# Editing a minibinder against an IS200-like transposase domain

How do you grip a surface where greasy side chains sit among charged ones? This site, on a transposase IS200-like domain-containing protein from Bacteroidota, is mostly helical and mixes valine, leucine and phenylalanine with lysines, a glutamate and polar amides. A binder has to cover the nonpolar parts without stranding charges away from water or a partner.

Target sequence: MGLKNKISEGHTYFLTMTVVDWVDVFTRPMYKTIIIDSLRYCQKEKGLEIYAWVLMTNHLHLLASATEGYNLSDILRDFKKFTSKKIVETVVKETESRKQWMLYRFNYHGFWHPKNQQFKFWQDGNEAKEIHSNDFLFQKLHYIHDNPVRAGIVEFPEEYLYSSARTYVGKKGLIDVIVV

Starting binder, 72 residues: NDEEMRKELIALFKYLIEKYKDNPLAQFLLNFLKYNLEVEGDDPQETGEILEAIMKMEGDEEAIALIRRIRQ

The predicted pose of the binder on its target:
């Protein structure tokens, strides 16, 4: 039990959710908004606890747990199901120059999936890594917030709107987090 | 009402899935929407809007007219 008081012992994970073929879906605000709104819904209605996050062009990192009485794996499954459905609907409905190519890729990965699905948006699994120490916690926290800097998008982590880095320096973020 | 619209859209989906049986992208999108409407209980008005967008992609003016009549 080496974690700080704000972290759920033995139930906090570093998670990575990646789009199939690393398709850069999240270059446009309309797709980012789907992710942001869905994370907020999971916090409000499904017991999701977020300590840090970053939304990159083709993947999402979370440092998260579930409130007592909720199951993190179930929350993530529901999140993936809902966001994949809404993103496909948005690609169809809205002006998107990549729509034929994107829909082809999603259908391809669903068809060749072992369960022969109609489509697949997220890669299987969440690359979950359990947080067992303060050193590991802060290593992942820094990794999450530094991601846009390493990608060359911003000079400083807090300049990136689509992460929790803003909240950690006292600015208002897009998603409420439990500061650790 | 929404339940009458749901029934009419399901019937239209069955027709369109057969009509587009040799079009893999249409097969994907039609089956996706039909499942969402039938099994997941999606809103018929929203489903109809998305189906209209699909038929616009295919250039199917007859289907578009049917969808609009169902949704009116």

All structures and binding effects here are computed predictions, however believable, and none has been measured.

The binder's helix 2 lies against the target's Val88, Val92, Leu103 and Phe119, with helix 3 alongside and acidic binder residues meeting target lysines nearby. Each variant is made from, and compared with, the best design so far, called the reference.

## Arg69→Lys

The binder's Arg69, in helix 4, has no lasting contact with the target. With lysine there, the variant ranks about the same, and the reference stays. Lys69 makes no contact either, so a swap that keeps the charge probably matters little here.

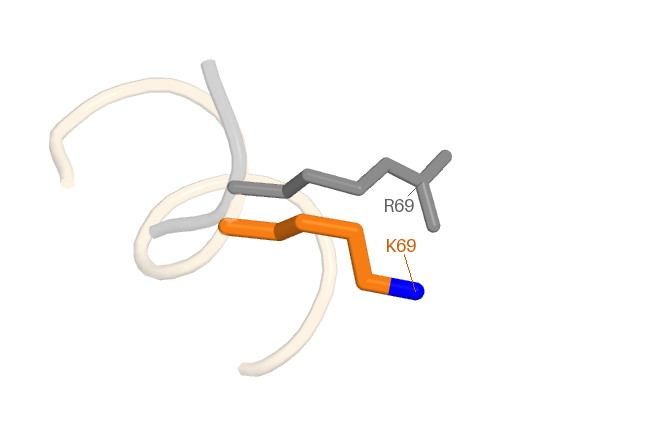
Arg69→Lys, with the old side chain gray and the new one orange; target residues, blue in these close-ups, are too distant to appear. Each close-up shows one of several predicted models, with close polar atoms joined by dashes; a bond that most other predictions lack is treated as absent in the text.

## Phe28→His

Phe28, in binder helix 2, rests against the target's Leu103, Asn107, Gln118 and Phe119. Histidine ranks worse and is dropped. It hydrogen-bonds to the target's Asn107 and the backbone of Asn116 and Gln118, but loses Leu103, while binder Leu29 loses target Val92. The new bonds apparently do not repay the lost nonpolar contact, perhaps because they only replace bonds to water.

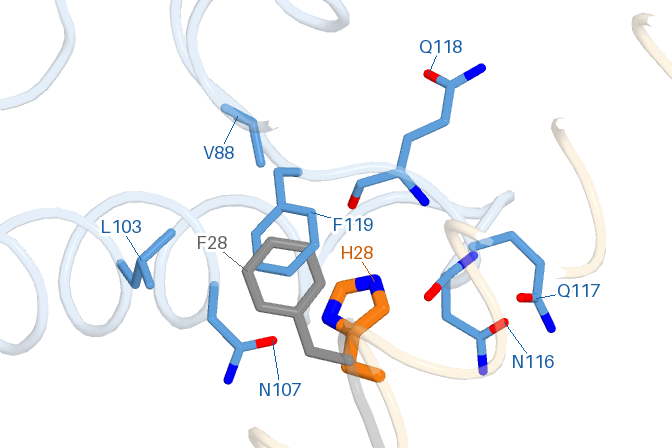
Phe28→His, with target residues including Leu103, Asn107, Asn116, Gln118 and Phe119.

## Phe28→Arg + Leu29→Asn

This variant replaces the same ring along with its neighbor Leu29, which touches the target's Val92 and Leu103. It ranks far worse and is discarded. No reliable binding pose emerges. Putting a charge and an amide against a greasy patch is probably costly, though the effects of the two cannot be separated.

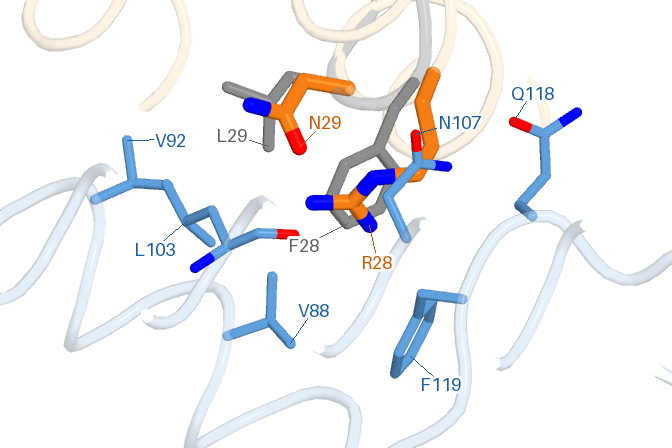
Phe28→Arg + Leu29→Asn overlaid on the reference pose, with target Val92, Leu103, Asn107 and Phe119.

## Arg68→Gln

Arg68, in binder helix 4, does not engage the target. Glutamine leaves the ranking essentially unchanged, so the reference is retained. Gln68 also stays clear of the interface, suggesting that this positive charge is dispensable.

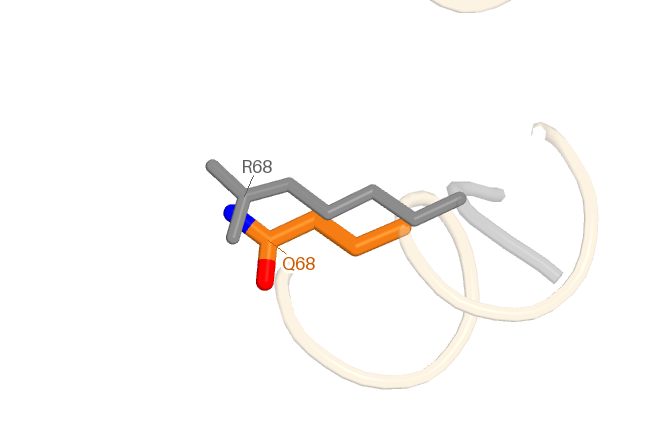
Arg68→Gln, with no target residue near enough to draw.

## Glu46→Lys

Glu46, in binder helix 3, forms a salt bridge with the target's Lys86 and sits near the like-charged target Glu89. Reversing its charge ranks far worse, and the edit is set aside. The complex can no longer be modelled with confidence. Lysine might have suited Glu89, but losing the bridge and facing Lys86 with another positive charge likely outweighs that.

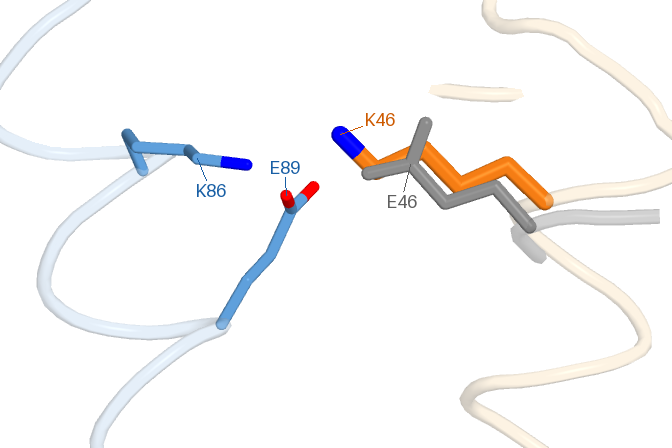
Glu46→Lys beside target Lys86 and Glu89.

## Glu46→Tyr

Here the glutamate that pairs with target Lys86 becomes a neutral aromatic residue. This variant ranks far worse too, and Glu46 stays. Again the pose is uncertain. Since tyrosine carries no positive charge, repulsion cannot explain both results; loss of the acid is the likelier common cause.

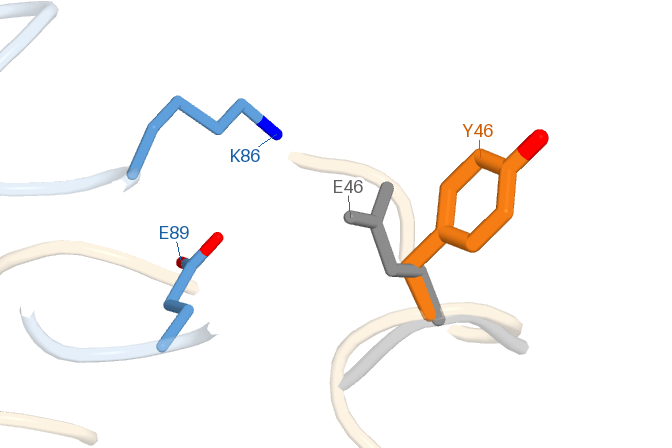
Glu46→Tyr superimposed on the reference pose, near target Lys86 and Glu89.

## Asn31→Glu

Asn31, in binder helix 2, only grazes the target's Gln118. Glutamate ranks far worse and is not kept. The prediction gives no dependable placement for the binder. An acid may be unwelcome beside this target loop, but such a faint original contact does not explain so large an effect.

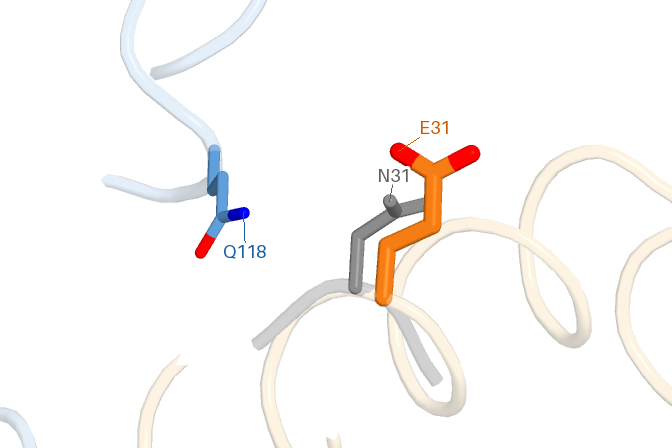
Asn31→Glu next to target Gln118.

## Leu33→Lys

Leu33, also in binder helix 2, makes no persistent target contact. Lysine ranks better, and this variant becomes the reference.

Lys33 forms a salt bridge with the target's Glu89, although it also comes near target Lys85. Binder Glu40 gains a bridge to that lysine, and binder Ala53 and Met57 reach target Lys93 and Val92, respectively. Meanwhile, binder Phe32 and Glu46 no longer sit against Glu89, and binder Asn36 leaves Lys85. The likely benefit is a positive partner for a target acid that previously had binder acids crowding it.

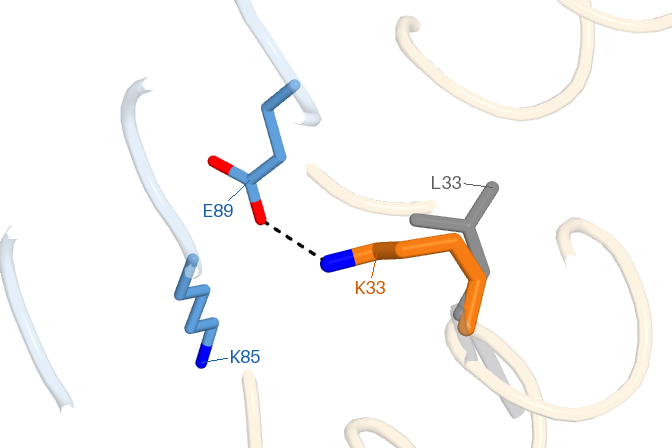
Leu33→Lys with target Lys85 and Glu89.

## Leu25→Thr + Phe28→Leu

In binder helix 2, Leu25 leans on the target's Leu103, which Phe28 also covers along with Asn107, Gln118 and Phe119. With both made smaller, the variant ranks far worse and is dropped.

Thr25 merely brushes Leu103 and Asn107, while Leu28 holds only Asn107 and Phe119. Binder Leu29 picks up Phe119, but binder Phe32 loses target Val88. Thinner coverage of the nonpolar patch is a plausible cause, though neither edit is tested alone.

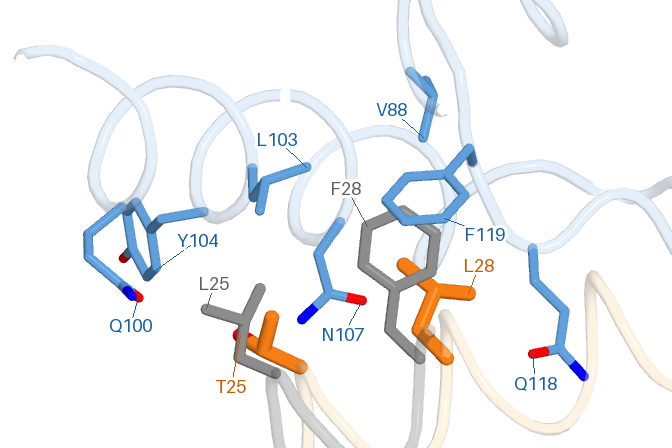
Leu25→Thr + Phe28→Leu, with target residues including Val88, Leu103, Asn107 and Phe119.

## Ile54→Ala

In the current reference, Ile54 of binder helix 3 makes only glancing contact with the target's Val92. Trimming it to alanine ranks far worse, so isoleucine remains. No well-defined complex is predicted. That light contact hardly accounts for the loss; Ile54 may instead brace the binder's own helices.

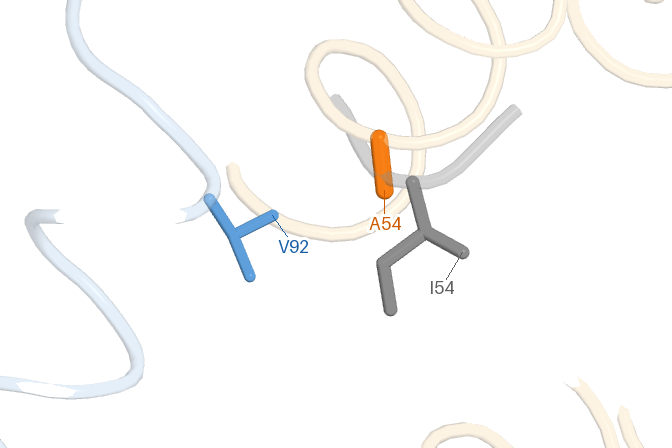
Ile54→Ala placed on the reference pose, beside target Val92.

## Phe28→Trp

Binder Phe28, spanning the target's Leu103, Asn107, Gln118 and Phe119, now becomes a larger aromatic. The result ranks worse, and the reference stands. Trp28 keeps Asn107 but otherwise touches the target's Trp112 and Gln117, giving up Leu103, Gln118 and Phe119. Binder Phe32 also loses target Val88. The bigger ring seems not to fit where phenylalanine sits.

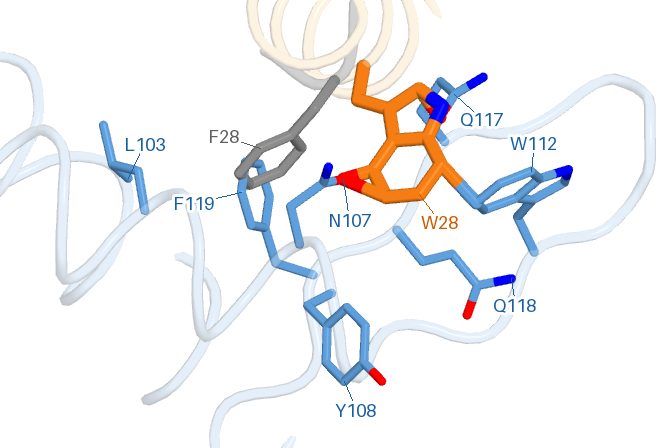
Phe28→Trp among target residues including Leu103, Asn107, Trp112, Gln117 and Phe119.

## Asp42→Asn

Asp42, in the binder loop between helices 2 and 3, forms a salt bridge with the target's Lys85 and lies close to target Glu89. Its neutral counterpart ranks far worse and is rejected. The binder's position becomes uncertain. Asparagine has nearly the same shape, which points to the negative charge as the important feature, despite the nearby glutamate.

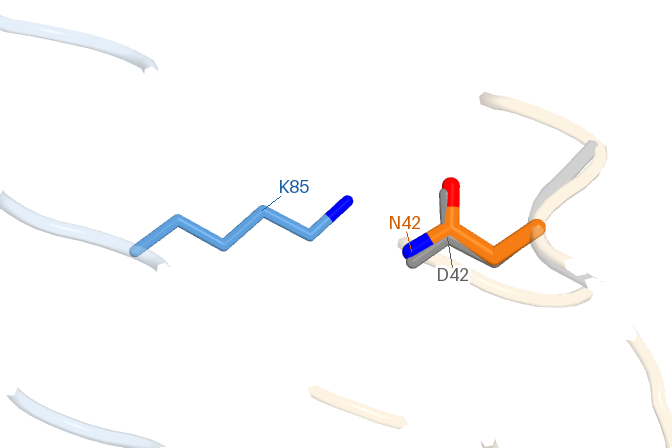
Asp42→Asn overlaid on the reference pose, with target Lys85.

## Phe32→Gln + Ile50→Val

Phe32, in binder helix 2, contacts the target's Lys85, Val88 and Phe119, while Ile50, in helix 3, lies along target Glu89 and Lys93. Changing both ranks far worse, and neither edit is carried forward. There is no trustworthy pose to inspect. Losing the ring probably uncovers nonpolar surface, but the shorter side chain at 50 could contribute too.

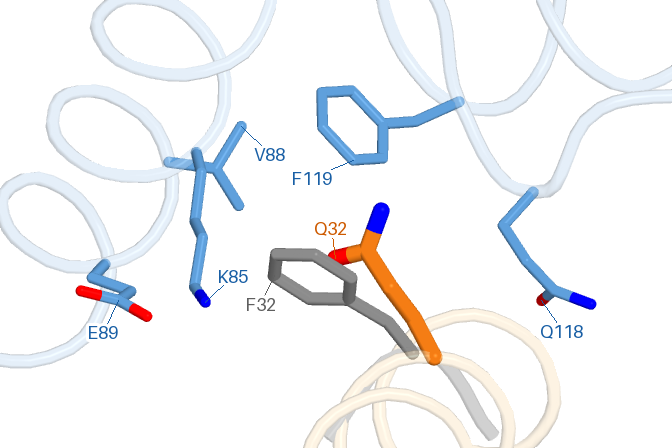
Phe32→Gln superimposed on the reference pose, with target residues including Lys85, Val88 and Phe119.

## Leu25→Phe + Leu29→Phe

Both of these binder leucines touch the target's Leu103, and Leu29 also reaches Val92. The double phenylalanine variant ranks far worse, so the leucines stay. The model cannot settle on a convincing complex. Both edits preserve hydrophobicity, so crowding by one or both rigid rings is a reasonable guess.

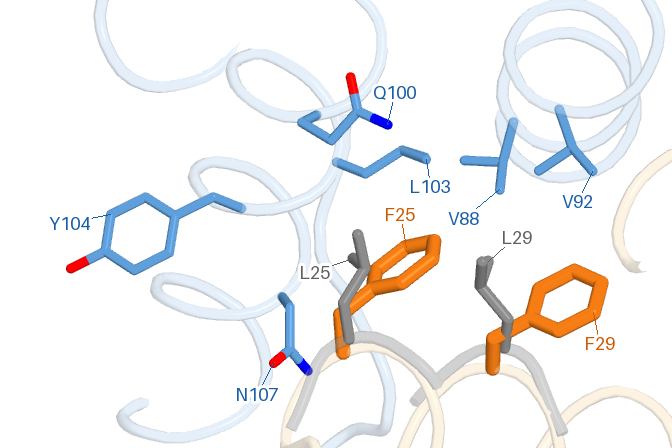
Leu25→Phe + Leu29→Phe laid over the reference pose, with target residues including Val92 and Leu103.

## Asn31→Lys

Binder Asn31, with its faint contact to the target's Gln118, now becomes a base. The variant ranks better and takes over as the reference. Lys31 lies properly against Gln118, with no new salt bridge. Reach alone is an incomplete explanation, since glutamate is also longer than asparagine and ranked far worse on the starting design. Together, the results suggest that this spot prefers positive to negative charge.

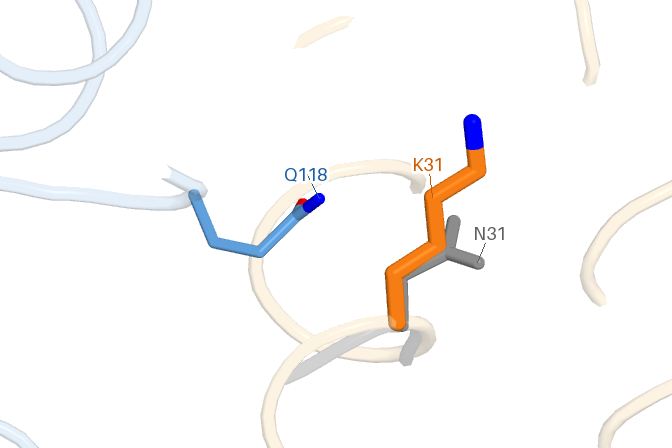
Asn31→Lys next to target Gln118.

## Asp42→Gln + Glu49→Asp

Binder Asp42 pairs with the target's Lys85, and Glu49, in helix 3, both lies against and forms a salt bridge with target Lys93. Editing the two together ranks far worse, leaving the reference in place. The binding arrangement is unresolved. Given Asp42→Asn, losing the charge at 42 could be enough, so the effect of shortening Glu49 remains unknown.

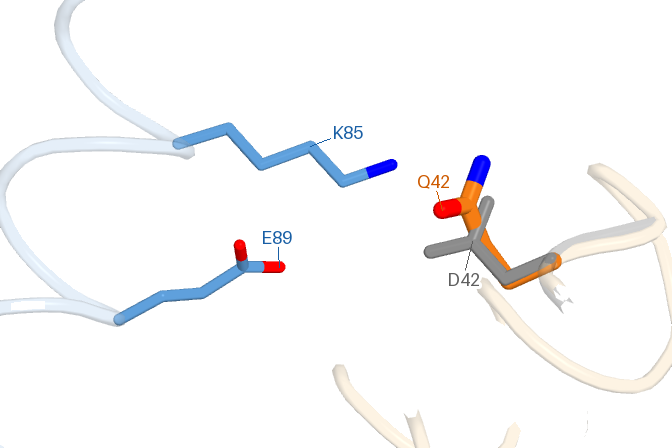
Asp42→Gln set on the reference pose, with target Lys85 and Glu89.

## Phe28→Ile

A branched aliphatic side chain replaces the binder ring that touches the target's Leu103, Asn107, Gln118 and Phe119. It ranks worse and is not adopted. Ile28 retains all but Leu103, which binder Leu29 also loses, and binder Lys31 slips off Gln118. Histidine, leucine and tryptophan at 28 also miss Leu103, so phenylalanine's advantage is probably a shape that spans from that leucine to the target loop.

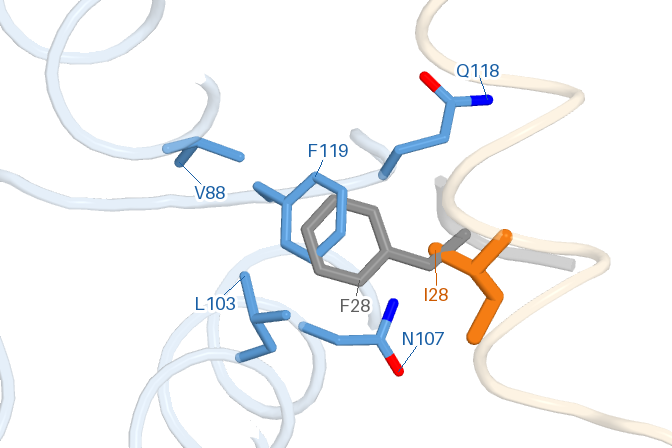
Phe28→Ile with target Val88, Leu103, Asn107, Gln118 and Phe119.

## Val39→Glu + Glu58→Phe

Neither Val39 in binder helix 2 nor Glu58 in helix 3 maintains contact with the target. This variant ranks better and becomes the reference. The new residues make no steady target contact either, so the interface does not explain the gain. An effect on the binder's fold or charge distribution is possible, and neither edit can be credited alone.

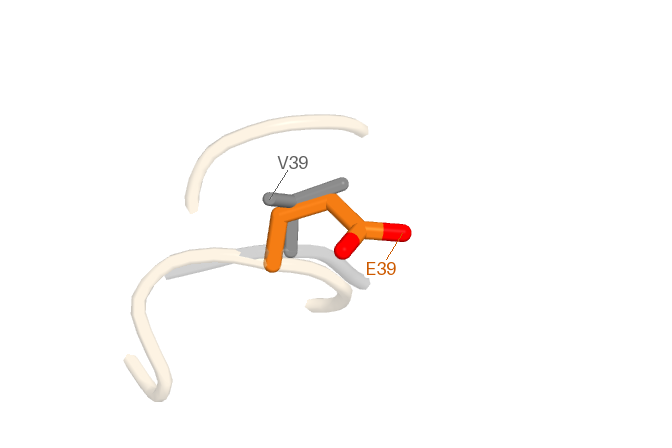
Val39→Glu, with no target residue close enough to show.

## What this target wants from a binder

The best design overall carries Asn31→Lys + Leu33→Lys + Val39→Glu + Glu58→Phe. It ranks far better than the start, and its interface is predicted with confidence.

Final sequence: NDEEMRKELIALFKYLIEKYKDNPLAQFLLKFKKYNLEEEGDDPQETGEILEAIMKMFGDEEAIALIRRIRQ

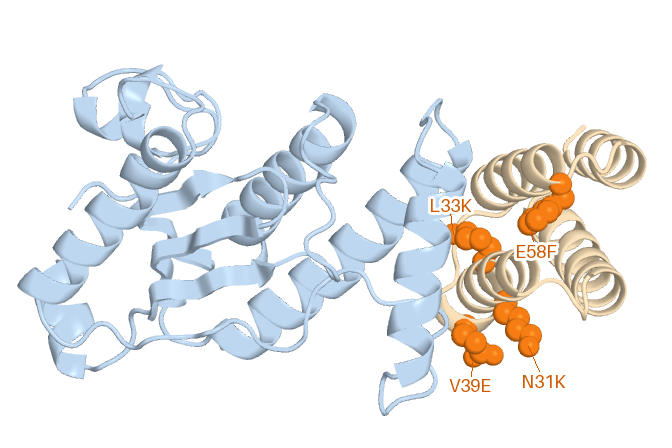
The final complex, with the target pale blue, the binder pale orange and side chains that differ from the start as orange spheres.

The predictions favor a closely fitted hydrophobic face on binder helix 2. Phenylalanine at 28, reaching from target Leu103 to Phe119, outranks every replacement tried. Leu25, Leu29 and Phe32 complete the cover over the target's Val88, Val92, Leu103 and Phe119, although they were only changed in paired edits. From helix 3, Ile50, Ala53 and Met57 extend the contact surface, and Ile54 appears to need its bulk despite little direct contact.

Around that face, the predictions favor charges chosen position by position. Binder Glu40 pairs with target Lys81 and Lys85, Asp42 with Lys85, and Glu49 with Lys93. Glu46 also seems worth keeping, though its bridge to target Lys86 is not evident in the final model. Lysine is preferred at binder position 33, opposite target Glu89, and at 31, against target Gln118.

The changes to avoid, on these predictions, are removing the acid at binder position 42 or 46, adding one at 31, shrinking Ile54, and making the central hydrophobic residues polar, smaller or bulkier, even when that buys new hydrogen bonds.